# Side-chain swaps in a minibinder against a transglycosylase SLT domain protein

The target is a transglycosylase SLT domain-containing protein from a Chloroflexota bacterium.

Target sequence: MVLAEPRLREVLRAAGWPRSELDNAVTIAFHESRWNPRAINSDDPSGGSYGLFQINGWWKYFGEDEVGERFDPVLAVRPLYNARYALRIWRKSGWKPWSTKRFI

Starting binder: MPRFKQPATAEEALEQDIRYARAVEAAVRAGRATPKQIRNVRNMLKDVRHFRRSPKLTPRQRRLAEELLRLLERIARLLRRRRRR

In silico complex, binder last:
């Protein structure tokens, strides 16, 4: 089920996103998934891109080394899990991994 | 393990995977491949087999995916031979 913006903001806060980044995260998630936590693009490399932030399966290979936790595509359609994993990436690299950063 | 960065494009993903796979092949031939490397090769093989069938591939993406596939299949053959021993 697609999230409404207030619910998405609750998920982002629960995941630990800083208040200064909430608007950016809402915008990125819109352009990545239109706030659909079950969005999957299986045509993307590395097994596809998953969920609110369209996290790519590349992170299942290297996430443990890069951000301390391997990305699990099975869990990736859970809003809170996806938002938390996106925050791990963001704390390391900012918005660089998301080409949709052009909209913020 | 070589340093990797999250790729911004499919080409970057495939190029990084190729470099990684070459390092894993060397490790397999030296008897030093780690369980993480073996797991990654198996996952990459499944993923590239799916990706290469996409109707959206550019010619460059297709060439890179085929190169990665050949490399990962070679590693998988080496790993099967070692298990039998």

All structures and binding outcomes here are computer predictions, with nothing measured at the bench.

## Glutamate in place of Asn43

With glutamate in place of Asn43, in the binder's second helix, the modelled interaction gets stronger. The asparagine rests against the target's Tyr61. Glutamate keeps that contact and adds a salt bridge to the target's Lys60, so the new charge pairing is the likely source of the gain. This design becomes the baseline.

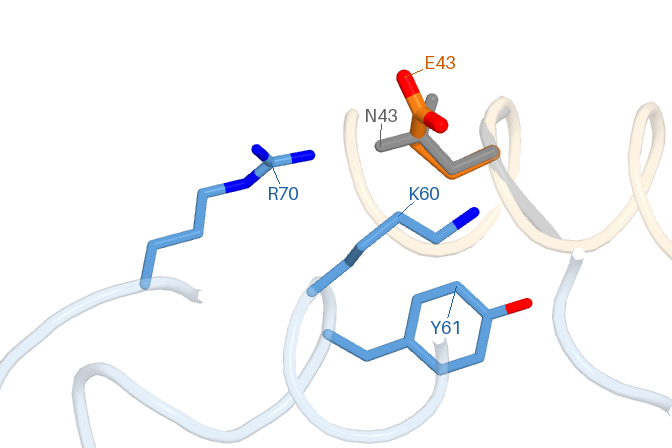
Glutamate in place of binder Asn43, with the old side chain gray, the new one orange and the target's Lys60, Tyr61 and Arg70 blue. Here and below, any dashes link polar atoms that lie close in one sampled model; the description keeps to bonds found in a majority of the models.

## Tyrosine in place of Phe51

Tyrosine in place of Phe51, further along that helix, leaves the modelled interaction about the same. Phenylalanine lies against Asp44 and Pro45 in a target loop, while tyrosine covers the whole stretch from Asp43 to Gly47. Other contacts come and go, including a lost hydrogen bond from binder His50 to the backbone of target Ser42. Either ring seems to serve, and the baseline keeps phenylalanine.

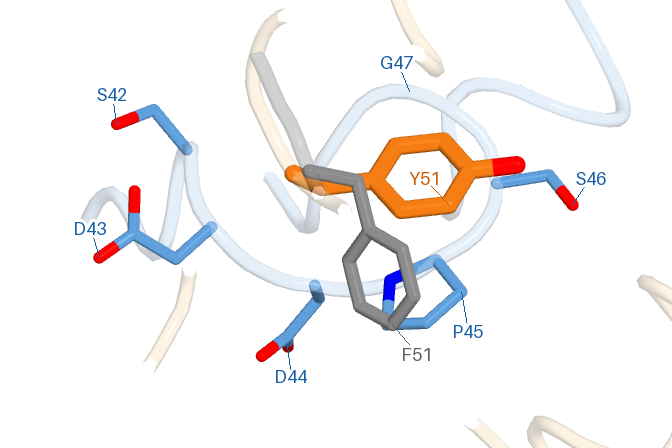
Tyrosine in place of binder Phe51, beside target residues Ser42 through Gly47.

## Tyrosine in place of Asp47

The modelled interaction gets much weaker with tyrosine in place of Asp47, also in the second helix. The aspartate sits against the target's Ser46 and Gly47, forms a salt bridge with Lys60 and hydrogen-bonds to Tyr61. Tyrosine still touches the loop and Tyr61 but makes neither polar link, and bulk apparently cannot replace them. Asp47 stays.

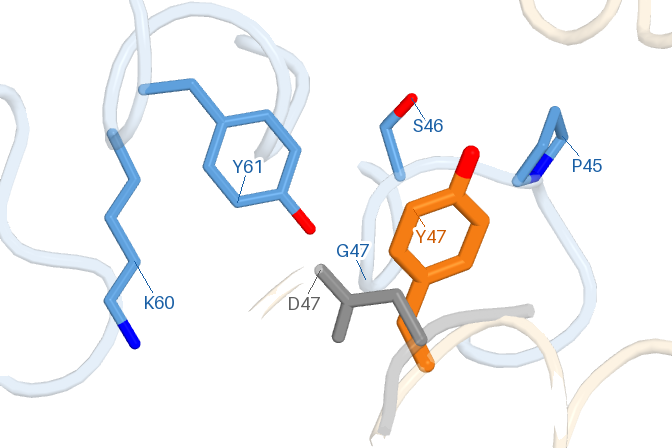
Tyrosine in place of binder Asp47, with the target's Pro45, Ser46, Gly47, Lys60 and Tyr61.

## Isoleucine in place of Tyr20

Putting isoleucine in place of Tyr20, in the binder's first helix, makes the modelled interaction weaker. Both side chains touch the target's Phe62, so the contacts alone do not explain the loss. A flat aromatic ring may fit that phenylalanine better than a branched aliphatic group does. The baseline is unchanged.

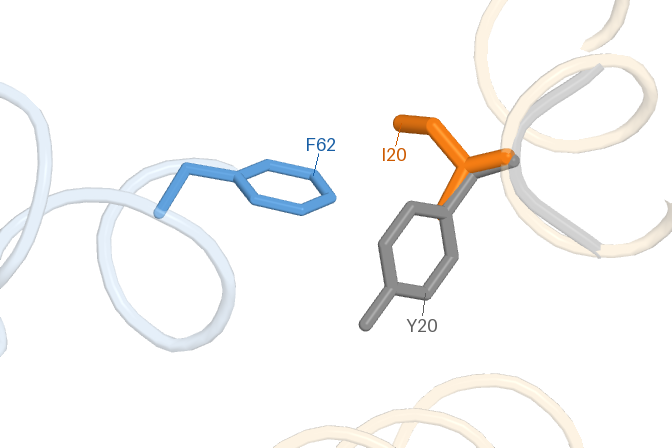
Isoleucine in place of binder Tyr20, next to the target's Phe62.

## Arginine in place of Lys36

This step tries arginine in place of Lys36 in the second helix, and the modelled interaction holds steady. Lysine forms salt bridges with the target's Glu64 and Asp65. Arginine preserves them and also leans against Glu64. Either positive side chain appears to suit this acidic patch, and lysine is retained.

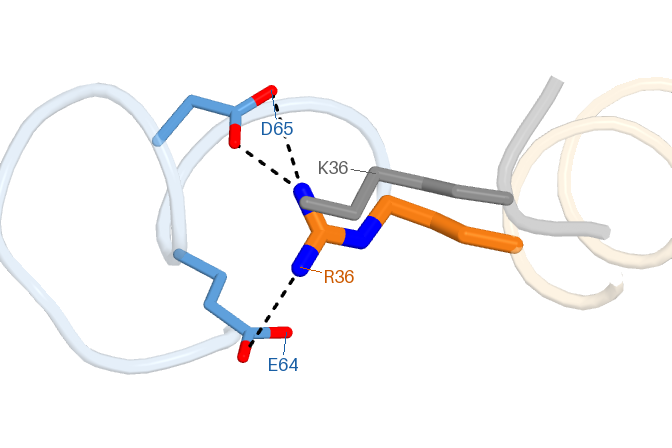
Arginine in place of binder Lys36, with the target's Glu64 and Asp65.

## Asparagine in place of Asp17

Asparagine in place of Asp17, in the first helix, makes the modelled interaction stronger. The aspartate only grazes the target's Ser46 and Tyr61, and asparagine is similarly peripheral, brushing Phe62 as well. Next door, binder Gln16 gains a hydrogen bond to target Trp58. That bond may help, as may removing a charge that has no salt-bridge partner on the target. The swap joins Glu43 in the baseline.

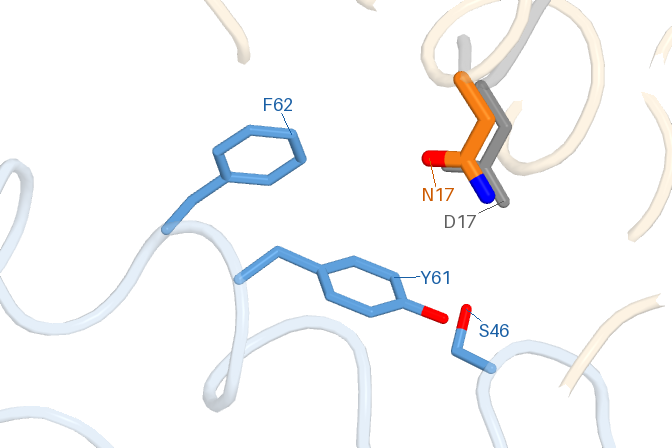
Asparagine in place of binder Asp17, near the target's Ser46, Tyr61 and Phe62.

## Methionine in place of Gln6

With methionine in place of Gln6, in the binder's N-terminal loop, the modelled interaction gets far weaker. Glutamine lies against the target's Trp58 and Trp59 and hydrogen-bonds to the latter. Methionine touches these tryptophans, plus Asn56 and Pro97, but loses the bond, and binder Asp47 comes away from target Ser46 and Gly47. The amide probably helps position the loop, and glutamine is kept.

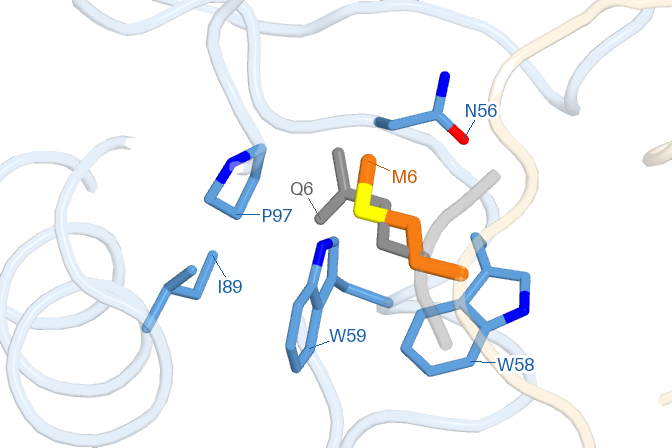
Methionine in place of binder Gln6, among the target's Asn56, Trp58, Trp59, Ile89 and Pro97.

## Asparagine in place of Ser54

A large drop in the modelled interaction follows from asparagine in place of Ser54, in the loop after the binder's second helix. Serine makes only glancing contact with the target's Asp43, whereas asparagine hydrogen-bonds to its backbone. That looks like a gain, so the contacts leave the result unexplained. The baseline keeps serine.

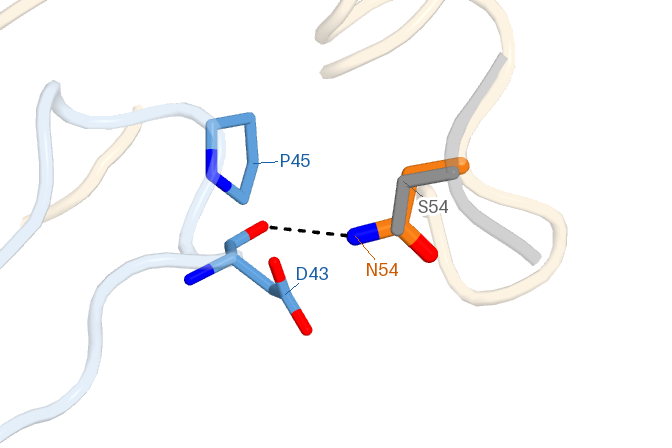
Asparagine in place of binder Ser54, with the old binder laid onto the new pose and the target's Asp43 and Pro45 drawn.

## Leucine in place of Met44

Leucine in place of Met44, in the second helix, weakens the modelled interaction sharply. Methionine spans the target's Tyr61 and Phe62, but leucine reaches only Tyr61. Binder Phe4 also loses Phe62, and binder Gln6 loses target Trp58. Leucine is hydrophobic too, so the longer, flexible chain is probably what lets methionine fit both rings. Met44 remains.

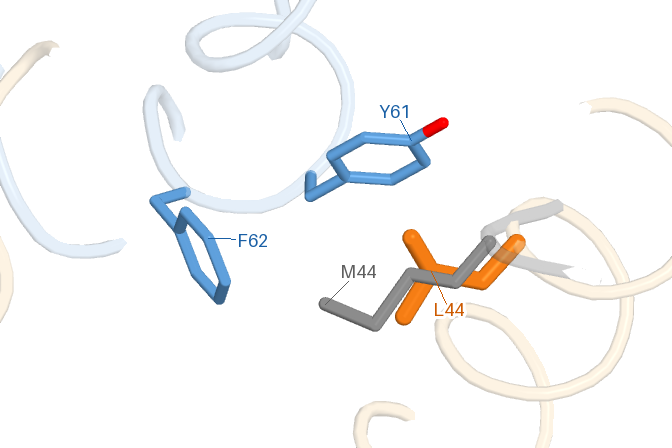
Leucine in place of binder Met44, with the target's Tyr61 and Phe62.

## Histidine in place of Ser54

The modelled interaction becomes far weaker with histidine in place of Ser54. Where serine skims the target's Asp43, histidine presses against it and hydrogen-bonds to its backbone. The binder also settles differently, and its Gln6 and Gln16 lose their contacts with target Trp58. Taken with the asparagine result, this suggests that the loop position favors a small side chain, so serine stays.

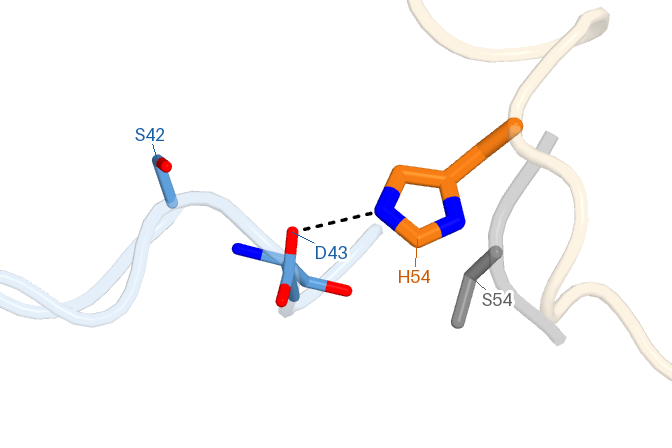
Histidine in place of binder Ser54, beside the target's Ser42 and Asp43.

## Alanine in place of Phe4

Alanine in place of Phe4, near the binder's N-terminus, makes little difference to the modelled interaction. The ring's contact with target Phe62 disappears, and alanine just brushes Trp58 and Glu66. The ring seems dispensable, perhaps because binder Tyr20 and Met44 still cover Phe62. With nothing gained overall, the baseline keeps Phe4.

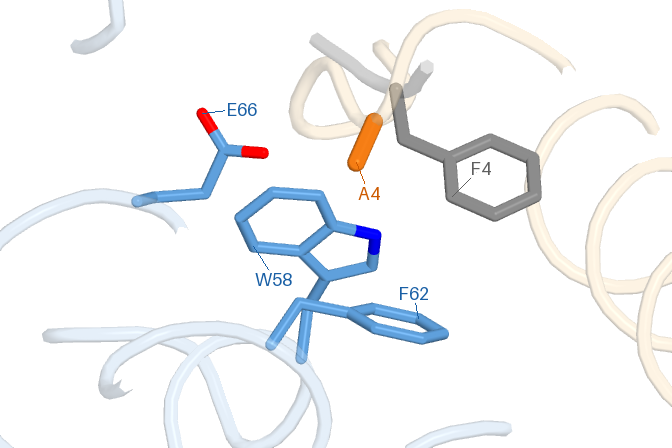
Alanine in place of binder Phe4, with the target's Trp58, Phe62 and Glu66.

## Aspartate in place of Phe51

With aspartate in place of Phe51, the modelled interaction weakens greatly. Aspartate still touches the target's Pro45 and hydrogen-bonds to the backbone of Ser46 and Gly47, but it gives up the ring's contact with Asp44. It also brings negative charge to an already acidic loop. Since tyrosine is tolerated, an uncharged aromatic face is probably what matters, and phenylalanine stays.

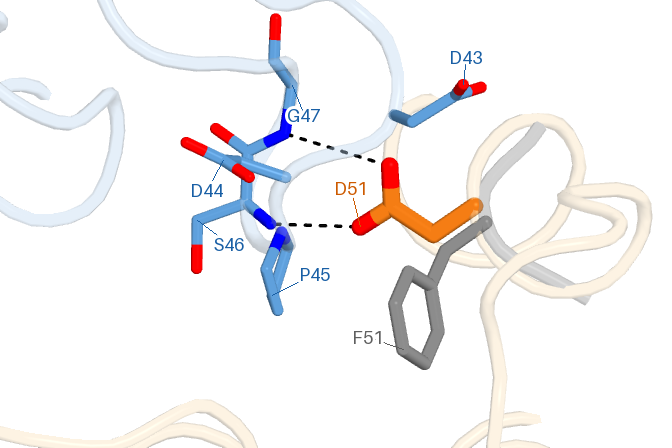
Aspartate in place of binder Phe51, against target residues Asp43 through Gly47.

## Methionine in place of Tyr20

Methionine in place of Tyr20 leaves the modelled interaction much weaker. Like tyrosine, it touches the target's Phe62, but the binder moves: its Gln6 and Pro7 leave target Trp58, and its Ala13 leaves target Pro45. Neither isoleucine nor methionine substitutes well, which suggests that tyrosine's ring, or possibly its hydroxyl, helps seat the first helix. The swap is dropped.

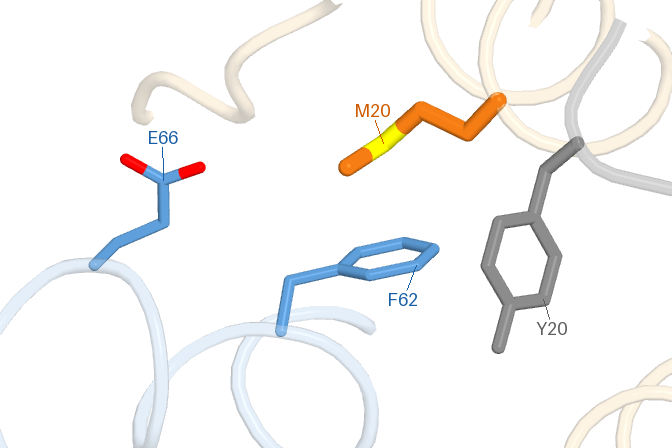
Methionine in place of binder Tyr20, with the target's Phe62 and Glu66.

## Tryptophan in place of Asn17

This step puts tryptophan in place of Asn17, and the modelled interaction gets far weaker. Asparagine hardly reaches the target, while tryptophan lies against its Trp58, Tyr61 and Phe62. The added contact does not explain a loss, though so large a ring may crowd the space between the proteins. Asparagine remains in the baseline.

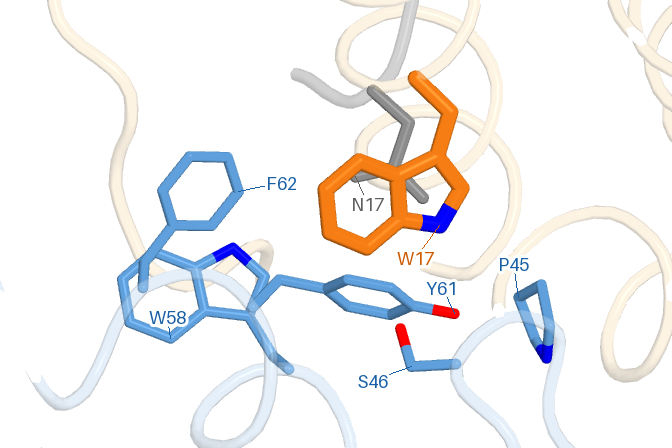
Tryptophan in place of binder Asn17, among the target's Pro45, Ser46, Trp58, Tyr61 and Phe62.

## Proline in place of Lys36

Proline in place of Lys36 makes the modelled interaction much weaker. In this baseline, lysine pairs with the target's Asp65. The proline variant cannot be placed reliably on the target, so its contacts are unknown. Proline removes the charge that arginine preserves and can also distort a helix, and either effect could be responsible. Lysine is kept.

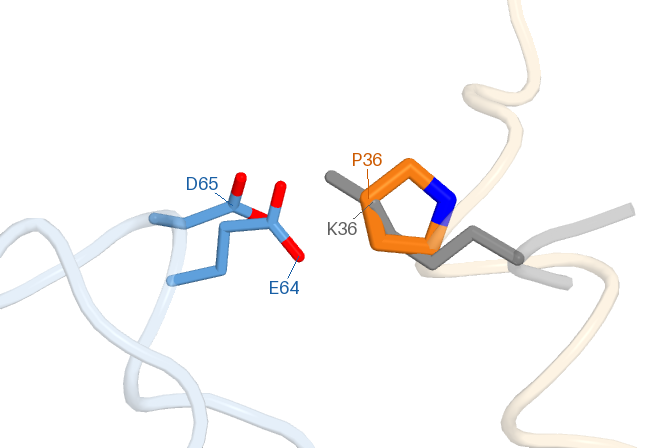
Proline in place of binder Lys36, shown with the target's Glu64 and Asp65.

## Serine in place of Asp47

The modelled interaction falls steeply with serine in place of Asp47. Serine only grazes the target's Tyr61, losing the hydrogen bond to it, the salt bridge to Lys60 and the contacts with Ser46 and Gly47. Both a larger and a smaller neutral residue fare poorly here, which points to the carboxylate as the important feature. Asp47 stays.

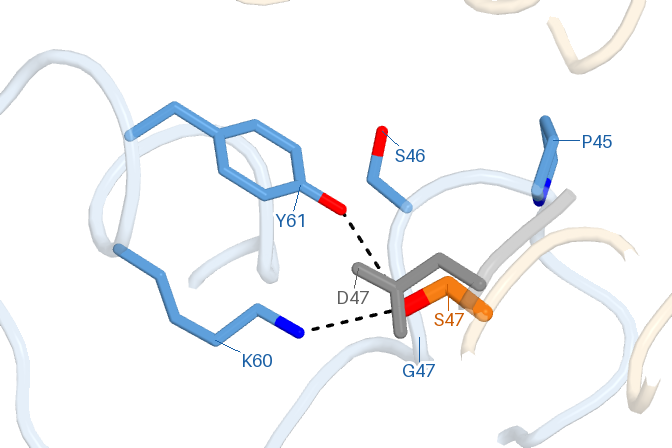
Serine in place of binder Asp47, with the target's Pro45, Ser46, Gly47, Lys60 and Tyr61.

## The final design

The best design carries glutamate in place of Asn43 and asparagine in place of Asp17. Its modelled interaction is far stronger than the starting binder's, and its interface is predicted with confidence.

Final binder: MPRFKQPATAEEALEQNIRYARAVEAAVRAGRATPKQIRNVREMLKDVRHFRRSPKLTPRQRRLAEELLRLLERIARLLRRRRRR

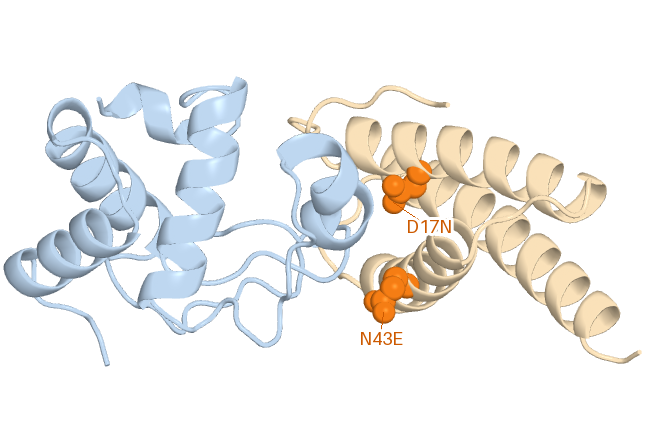
The final complex, with the target pale blue, the binder pale orange and the side chains that differ from the start as orange spheres.

## What this target wants from a binder

The predictions favor acidic side chains at binder positions 43 and 47, both paired with the target's Lys60, with Asp47 also hydrogen-bonding to target Tyr61. Around the target's aromatic residues, they favor methionine at 44 across Tyr61 and Phe62, tyrosine at 20 against Phe62, and glutamine at 6 bonding to Trp59.

Binder position 51 does well with phenylalanine or tyrosine over the target's Pro45 loop, and position 36 with lysine or arginine facing its Asp65. Modest, neutral side chains are preferred at the margins, namely asparagine at 17 and serine at 54, while the ring at position 4 appears optional.

The predictions argue against removing the charge at binder position 47, adding a negative one at 51, putting proline at 36, or treating hydrophobic residues as interchangeable at 20 and 44. They also discourage extra bulk at 17 and 54, where larger side chains touch more of the target yet weaken the modelled interaction.